Mutating a minibinder against Vibrio parahaemolyticus ClpS

The target is the ATP-dependent Clp protease adapter protein ClpS: MSKNFEWVTPDSDLLERESTKVQPPKLYNVVLNNDDYTPMDFVIEVLERFFSHDIDKATQIMLKVHYEGKAVCGTYSAEIAETKVAQVTMYARENEHPLLCTMEQA

The starting design is a 66-residue minibinder: DGAIAELAGRVSPEMAESLREVQRLIRFAKGMRDRKLRRFLVRFLRRRLREAVREGRAEARRRAAQ

Structure prediction before any mutation:
Amino acid sequence: MSKNFEWVTPDSDLLERESTKVQPPKLYNVVLNNDDYTPMDFVIEVLERFFSHDIDKATQIMLKVHYEGKAVCGTYSAEIAETKVAQVTMYARENEHPLLCTMEQA
Amino acid sequence: DGAIAELAGRVSPEMAESLREVQRLIRFAKGMRDRKLRRFLVRFLRRRLREAVREGRAEARRRAAQ
Repeated sequence: MSKNFEWVTPDSDLLERESTKVQPPKLYNVVLNNDDYTPMDFVIEVLERFFSHDIDKATQIMLKVHYEGKAVCGTYSAEIAETKVAQVTMYARENEHPLLCTMEQA
Repeated sequence: DGAIAELAGRVSPEMAESLREVQRLIRFAKGMRDRKLRRFLVRFLRRRLREAVREGRAEARRRAAQ
């Protein structure tokens, strides 16, 4: 007993108008910035814990931060990116590190 | 090297590959020209490898006891 019409789109004009004006959500890069005081193993831990990178990727990103001054750790919607920045910042301060985590539109 | 060979076949394929990945990363770090960073990374990655080998040995022991 299935009917294709039971989900009839009651307002296809509205859906079309919304669809033609809807753009993908803007994405934001979450960035770690280099400093002279945060231990490199802490940076790797942050990358594994908050950005779900394995050891290989986390080490590569940490090296980018070290040599290039900053690196993108992940790309997310605005709300998720804000949450990542807050979590990393709080975790760094709890561990007495000045690690600067920022976000920027991708 | 010998610890990873010892564990091959006694742990999950995923754990065996993870051990090899850390070992490859140690080899990469040993070739780095920055002496201080090389020393840090080799020490750090060797510690992570030792921890992973301990976990692998515990897993192998659990499997043998079944």

The site on ClpS is mostly helical. It combines nonpolar side chains (Met40, Ile44, Ile55, Met62, Leu63) with acidic ones (Asp41, Glu48, Asp54, Asp56), along with Thr59, Gln60, His66 and Tyr67. The starting binder meets it with Glu21 and Leu25 from helix 2, and Leu37, Phe40, Leu41, Phe44, Leu45 and Arg48 from helix 3. All the structures here are computed, and each effect comes from comparing predictions, with nothing measured.

A quick pass on E21M predicts better binding. The binder's Glu21 lies against target Asp56 and near Asp54, putting like charges together. Methionine is neutral and rests against both aspartates and the Ile55 between them. The gain probably comes from relieving the repulsion, perhaps helped by the added packing, and the mutation is kept.

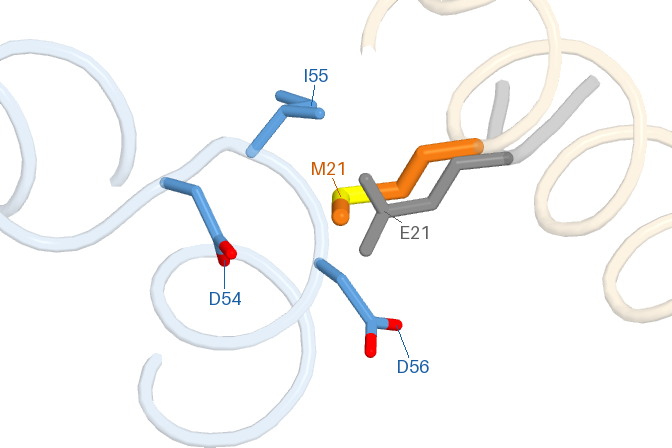
E21M beside target Asp54, Ile55 and Asp56, with the old side chain in gray, the new one in orange and target residues in blue. Throughout, dashed lines are the polar contacts of just the one model drawn; the description keeps to bonds found in a majority of the models.

The binder is next changed by M21Q, and predicted binding improves again. Methionine's packing against target residues 54 to 56 gives way to a hydrogen bond with Asp54. An amide can donate to a carboxylate without bringing a negative charge, which plausibly suits this acidic patch better. Gln21 is carried forward.

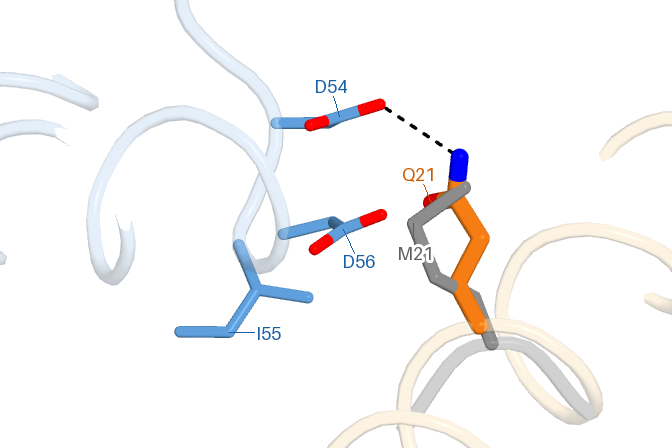
M21Q beside target Asp54, Ile55 and Asp56.

If Q21E/F28W is applied to the best design so far, binding is expected to drop sharply. Glu21 trades the hydrogen bond for renewed repulsion from target Asp54 and Asp56. Further along helix 2, Trp28 leans on target Leu63, which Phe28 only grazes, while binder Leu25 loses target Thr59. The first step makes the charge a likely culprit, but the tryptophan's share cannot be separated out. Both are dropped.

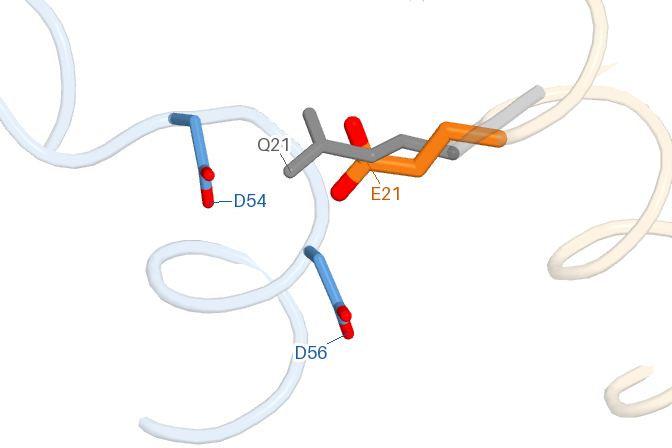
Q21E beside target Asp54 and Asp56.

A quick look at F40L suggests a large loss of predicted binding. The binder's Phe40, on helix 3, lies against target Met40 and Asp41. With leucine there, the binder cannot be placed reliably, so there are no new contacts to interpret. The shorter, branched side chain may fail to reach that surface. Phe40 stays.

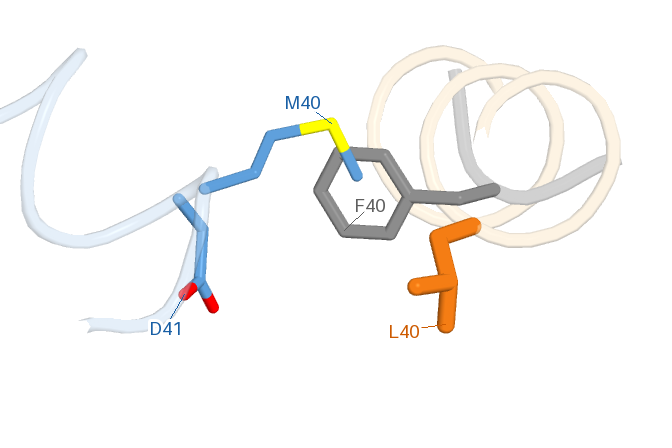
F40L with target Met40 and Asp41.

The next mutation is R48Y, and what follows is no net change in modelled binding. Binder Arg48, on helix 3, forms a salt bridge with target Glu48. Tyrosine hydrogen bonds to the same glutamate and also touches target Ile55. This looks like an even trade, and the arginine is retained.

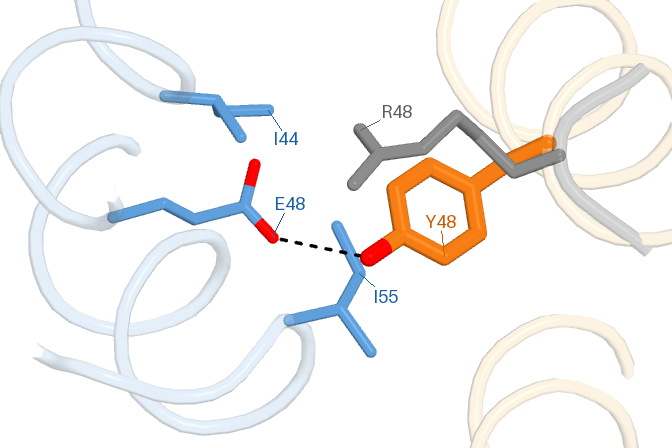
R48Y with target Ile44, Glu48 and Ile55.

With F40Y applied, predicted binding goes down. Tyrosine gains a hydrogen bond to target Asp41 but gives up phenylalanine's contact with target Met40. Binder Leu37 also loses target Leu63, and binder Phe44 loses target Ile55. The new bond apparently does not pay for the lost nonpolar packing, so the mutation is discarded.

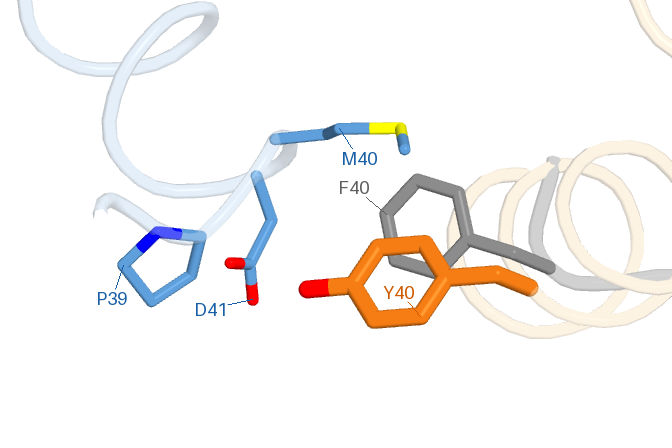
F40Y with target Pro39, Met40 and Asp41.

A quick pass on L19I comes out neutral for predicted binding. Position 19 is on the binder's helix 2, but neither leucine nor its isomer makes lasting contact with ClpS, which fits the lack of effect. Leu19 stays.

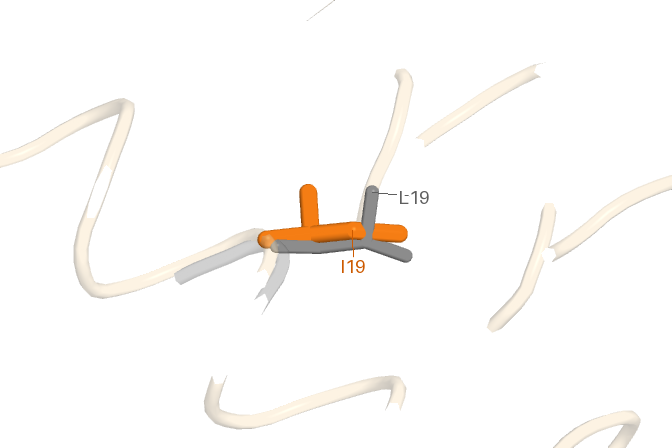
L19I, with no target residue close enough to draw.

The binder is changed by F40R, and computed binding weakens slightly. Arginine keeps the contact with target Met40, presumably through its long aliphatic stem, but loses target Asp41 despite their opposite charges. Binder Phe44 comes off target Ile55, while binder Gln21, Leu37 and Leu41 gain packing with target Asp54, His66 and Met40, respectively. Those gains may cushion the loss, but the mutation is not kept.

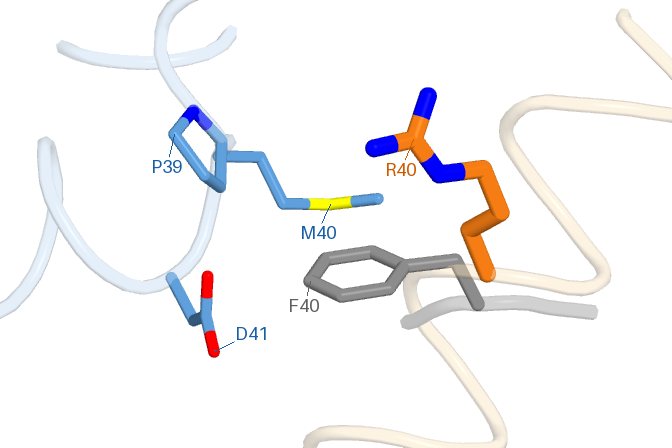
F40R with target Pro39, Met40 and Asp41.

If D34A is applied, binding is predicted to fall steeply. Asp34 sits in the binder's loop between helices 2 and 3 and only brushes target His66 and Tyr67, yet the alanine variant has no dependable placement on ClpS. Such light contacts do not explain the loss. Aspartates often stabilize a turn or cap a helix, so a structural role is possible. Asp34 stays.

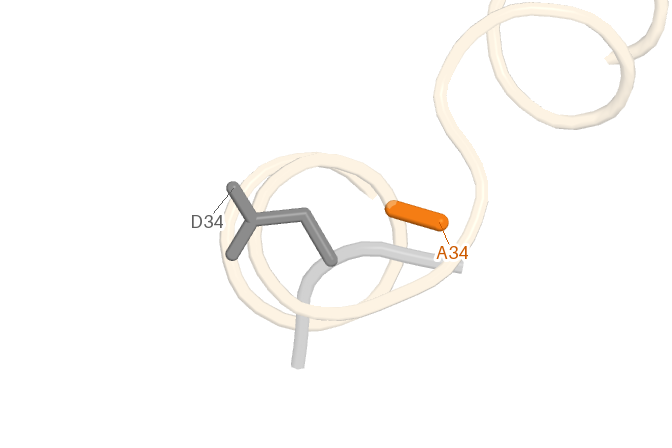
D34A, with the old binder laid onto the new pose and no target residue close enough to draw.

A quick check of E14P/R63K shows a slight gain in predicted binding. Neither binder position, 14 in helix 2 or 63 in helix 3, holds a steady contact with ClpS before or after. The contacts therefore offer no explanation, and neither mutation can be credited alone. Both join Gln21 in the best design so far.

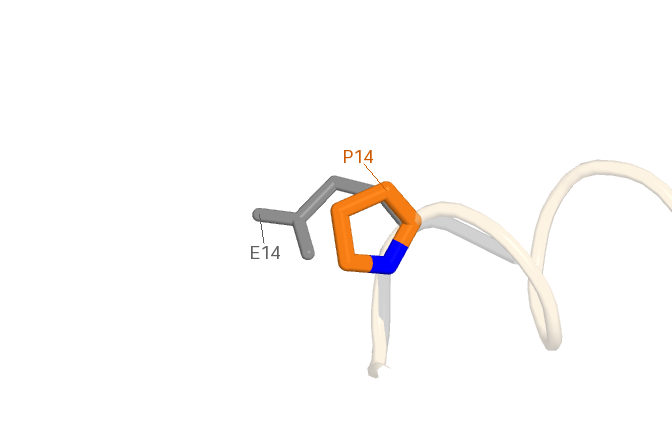
E14P, with no target residue close enough to draw.

The next step makes L45Y, and modelled binding is badly impaired. Binder Leu45, on helix 3, rests on target Ile55. Tyrosine keeps that contact and reaches target Thr59 with both packing and a hydrogen bond, while binder Leu25 loses Thr59. Binder Gln21 and Arg48 also pick up target Ile55, and binder Met32 picks up target Tyr67. These gains make the result hard to read from contacts, though the larger, more polar ring may fit poorly between the helices. Leu45 is retained.

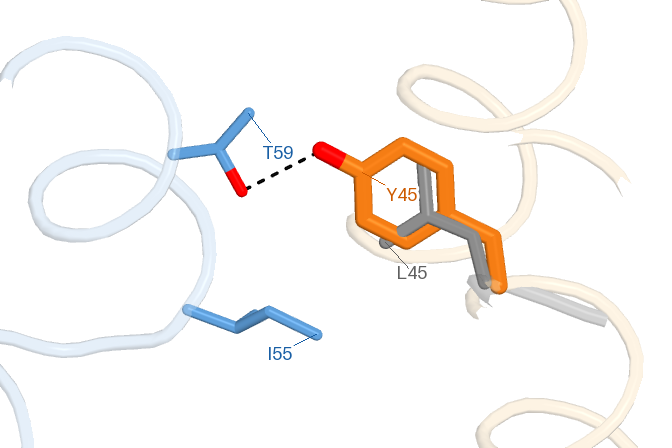
L45Y with target Ile55 and Thr59.

If the binder takes L37D, expected binding goes far down. Leu37, early in helix 3, nestles against target Met40, Leu63 and Tyr67, whereas the aspartate variant finds no trustworthy pose. Burying a carboxylate against these largely nonpolar groups would cost it its water, a likely reason for the loss. The mutation is dropped.

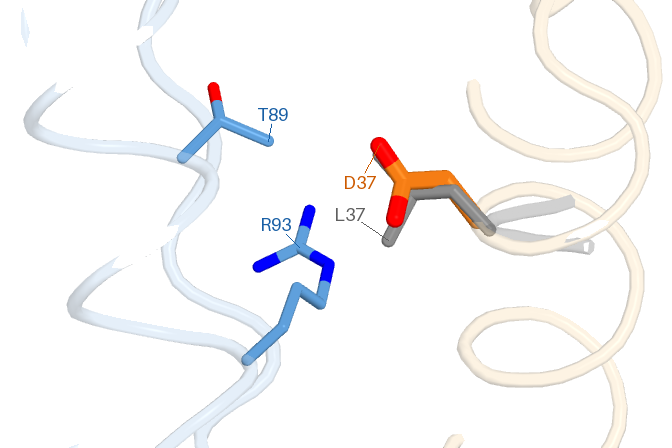
L37D, with the old binder laid onto the new pose and target Thr89 and Arg93 drawn.

A quick pass on L37V points to stronger predicted binding. Valine exchanges leucine's partners for target His66, and the binder's loop residues Met32 and Asp34 now settle against target Tyr67. A smaller side chain that is still nonpolar may let the loop approach more closely. Val37 is carried forward.

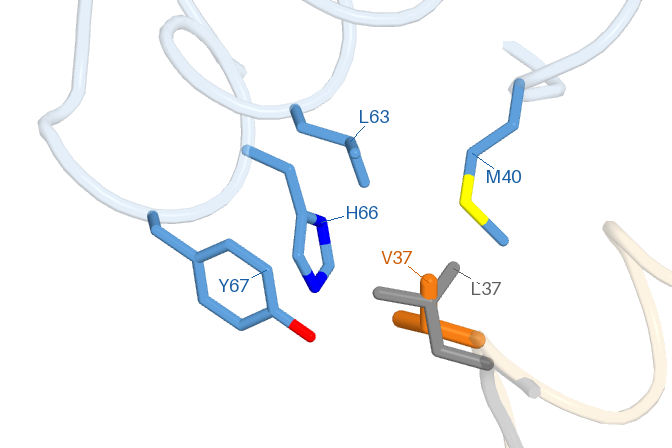
L37V with target Met40, Leu63, His66 and Tyr67.

This binder is then changed by F40Q, with no net effect on computed binding. Phe40 by now touches target Met40, Asp41 and Ile44, of which glutamine keeps only Met40. Binder Leu41 loses target Leu63 and binder Phe44 loses target Ile55. In exchange, binder Val22 and Arg48 reach Ile55 and binder Val37 reaches Met40, so the packing seems to redistribute. Phe40 stays.

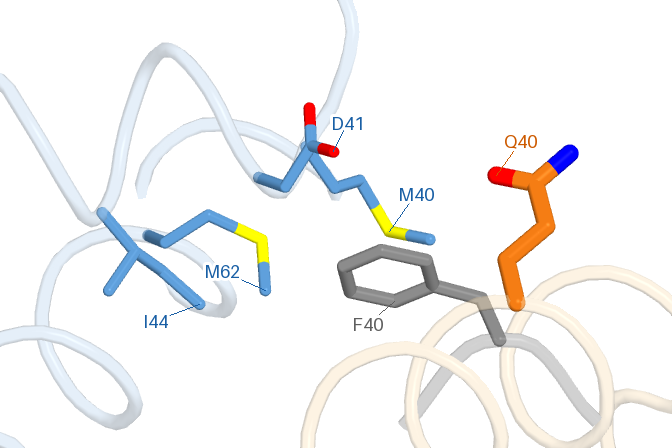
F40Q with target Met40, Asp41, Ile44 and Met62.

If A8L is applied, predicted binding stays flat. Position 8, on the binder's helix 1, has no persistent target contact with either side chain. Elsewhere, binder Arg24 gains a salt bridge to target Asp56 and binder Val37 touches target Met40, without evident benefit. Ala8 is retained.

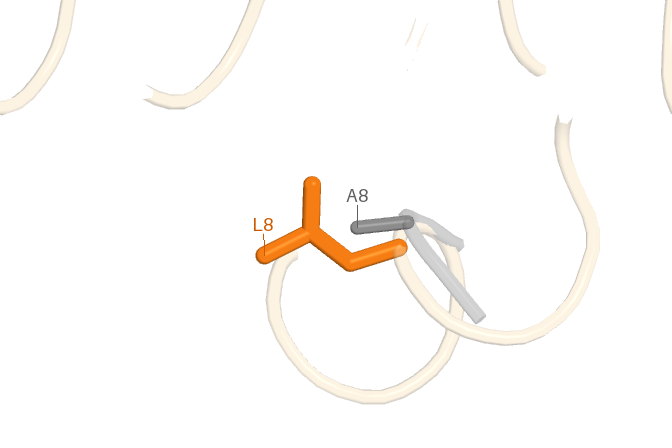
A8L, with no target residue close enough to draw.

A quick pass on R48Y, now in the design carrying Val37, again looks neutral for modelled binding. The salt bridge to target Glu48 once more becomes a hydrogen bond plus contact with target Ile55, and this time binder Leu25 slips off target Asp56. Either way of engaging the glutamate seems acceptable. Arg48 stays.

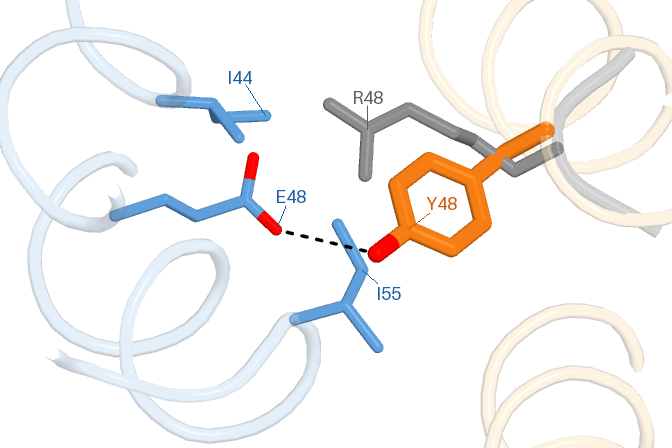
R48Y with target Ile44, Glu48 and Ile55.

The binder is changed by V22M, and predicted binding holds about level. Both side chains only skim target Ile55 from helix 2, so methionine's extra length adds no real packing. Binder Leu25 loses its contact with target Asp56 at no clear cost. Val22 is retained.

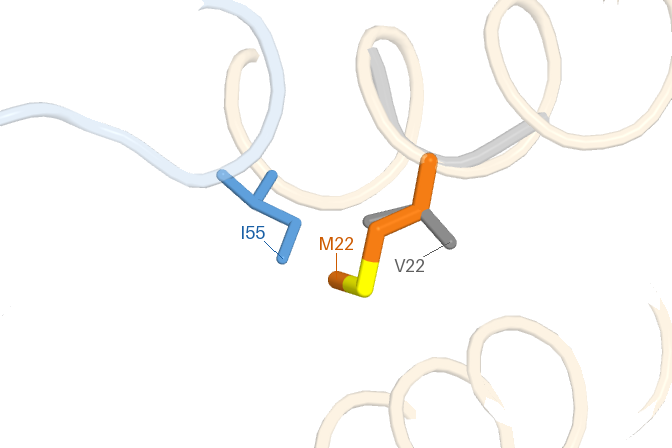
V22M with target Ile55.

With L25Y applied, binding is expected to go down a long way. Binder Leu25 sits on target Ile55 and Asp56. Tyrosine leaves Ile55, hydrogen bonds to Asp56 and spreads over target Thr59, Gln60 and Leu63. Binder Gln21 loses its bond to target Asp54, and binder Phe28 and Met32 lose Leu63. New contacts form from binder Met15 and Leu19 to Ile55, and from Phe28 to target Tyr67, suggesting that the bulky ring pushes the binder into a less favorable position. Leu25 stays.

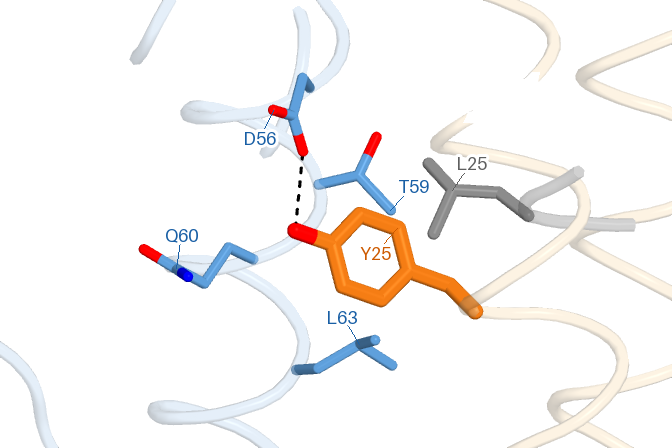
L25Y, with the old binder laid onto the new pose and target Asp56, Thr59, Gln60 and Leu63 drawn.

A quick look at Q21R predicts about the same binding. Gln21 hydrogen bonds to target Asp54 and lies against Ile55 and Asp56. Arginine forms salt bridges with both aspartates, and binder Arg24 adds one to Asp56. However, position 21 loses Ile55, binder Leu25 loses Asp56 and binder Phe28 loses target Leu63. The lost packing may cancel the charge pairing, and Gln21 is kept.

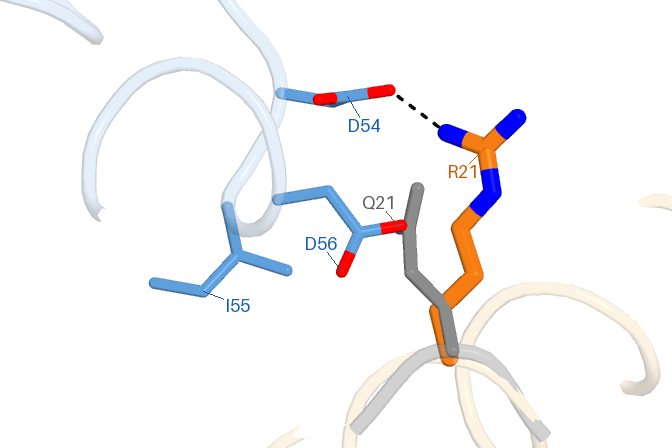
Q21R beside target Asp54, Ile55 and Asp56.

The best design overall carries E14P/E21Q/L37V/R63K and is predicted to bind far better than the start: DGAIAELAGRVSPPMAESLRQVQRLIRFAKGMRDRKVRRFLVRFLRRRLREAVREGRAEARRKAAQ

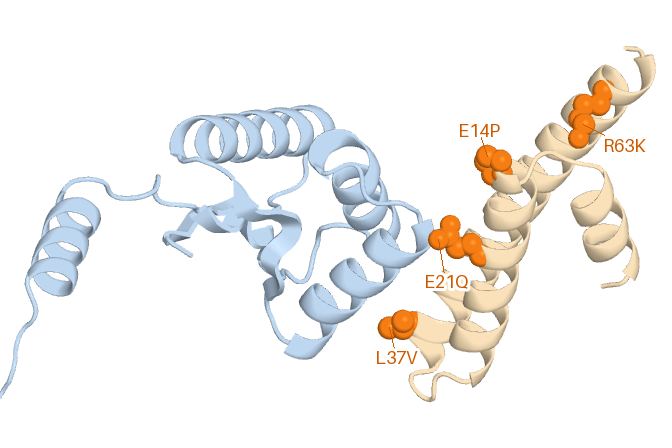
The final complex, with the target in pale blue, the binder in pale orange and the side chains that differ from the start as orange spheres.

For this target, the predictions favor a nonpolar center with polar partners for the surrounding acids. Binder Leu25, Phe44 and Leu45 gather on target Ile55, while binder Phe28, Met32 and Leu41 cover target Leu63. Leucine is strongly preferred to tyrosine at binder positions 25 and 45, even though tyrosine adds hydrogen bonds. Facing target Asp54 and Asp56, binder position 21 does best with a hydrogen bond donor, glutamine or arginine. Arginine and tyrosine serve about equally at binder position 48, opposite target Glu48.

Near target His66 and Tyr67, the predictions favor a small nonpolar valine at binder position 37 and keeping the loop's Asp34, which ends up hydrogen bonded to Tyr67. Binder position 40 seems to need a side chain that reaches target Met40: phenylalanine works, glutamine matches it alongside Val37, and arginine costs a little. The choices they disfavor on the binder are an acid at 21 or 37, alanine at 34, tyrosine at 25 or 45, and leucine or tyrosine at 40.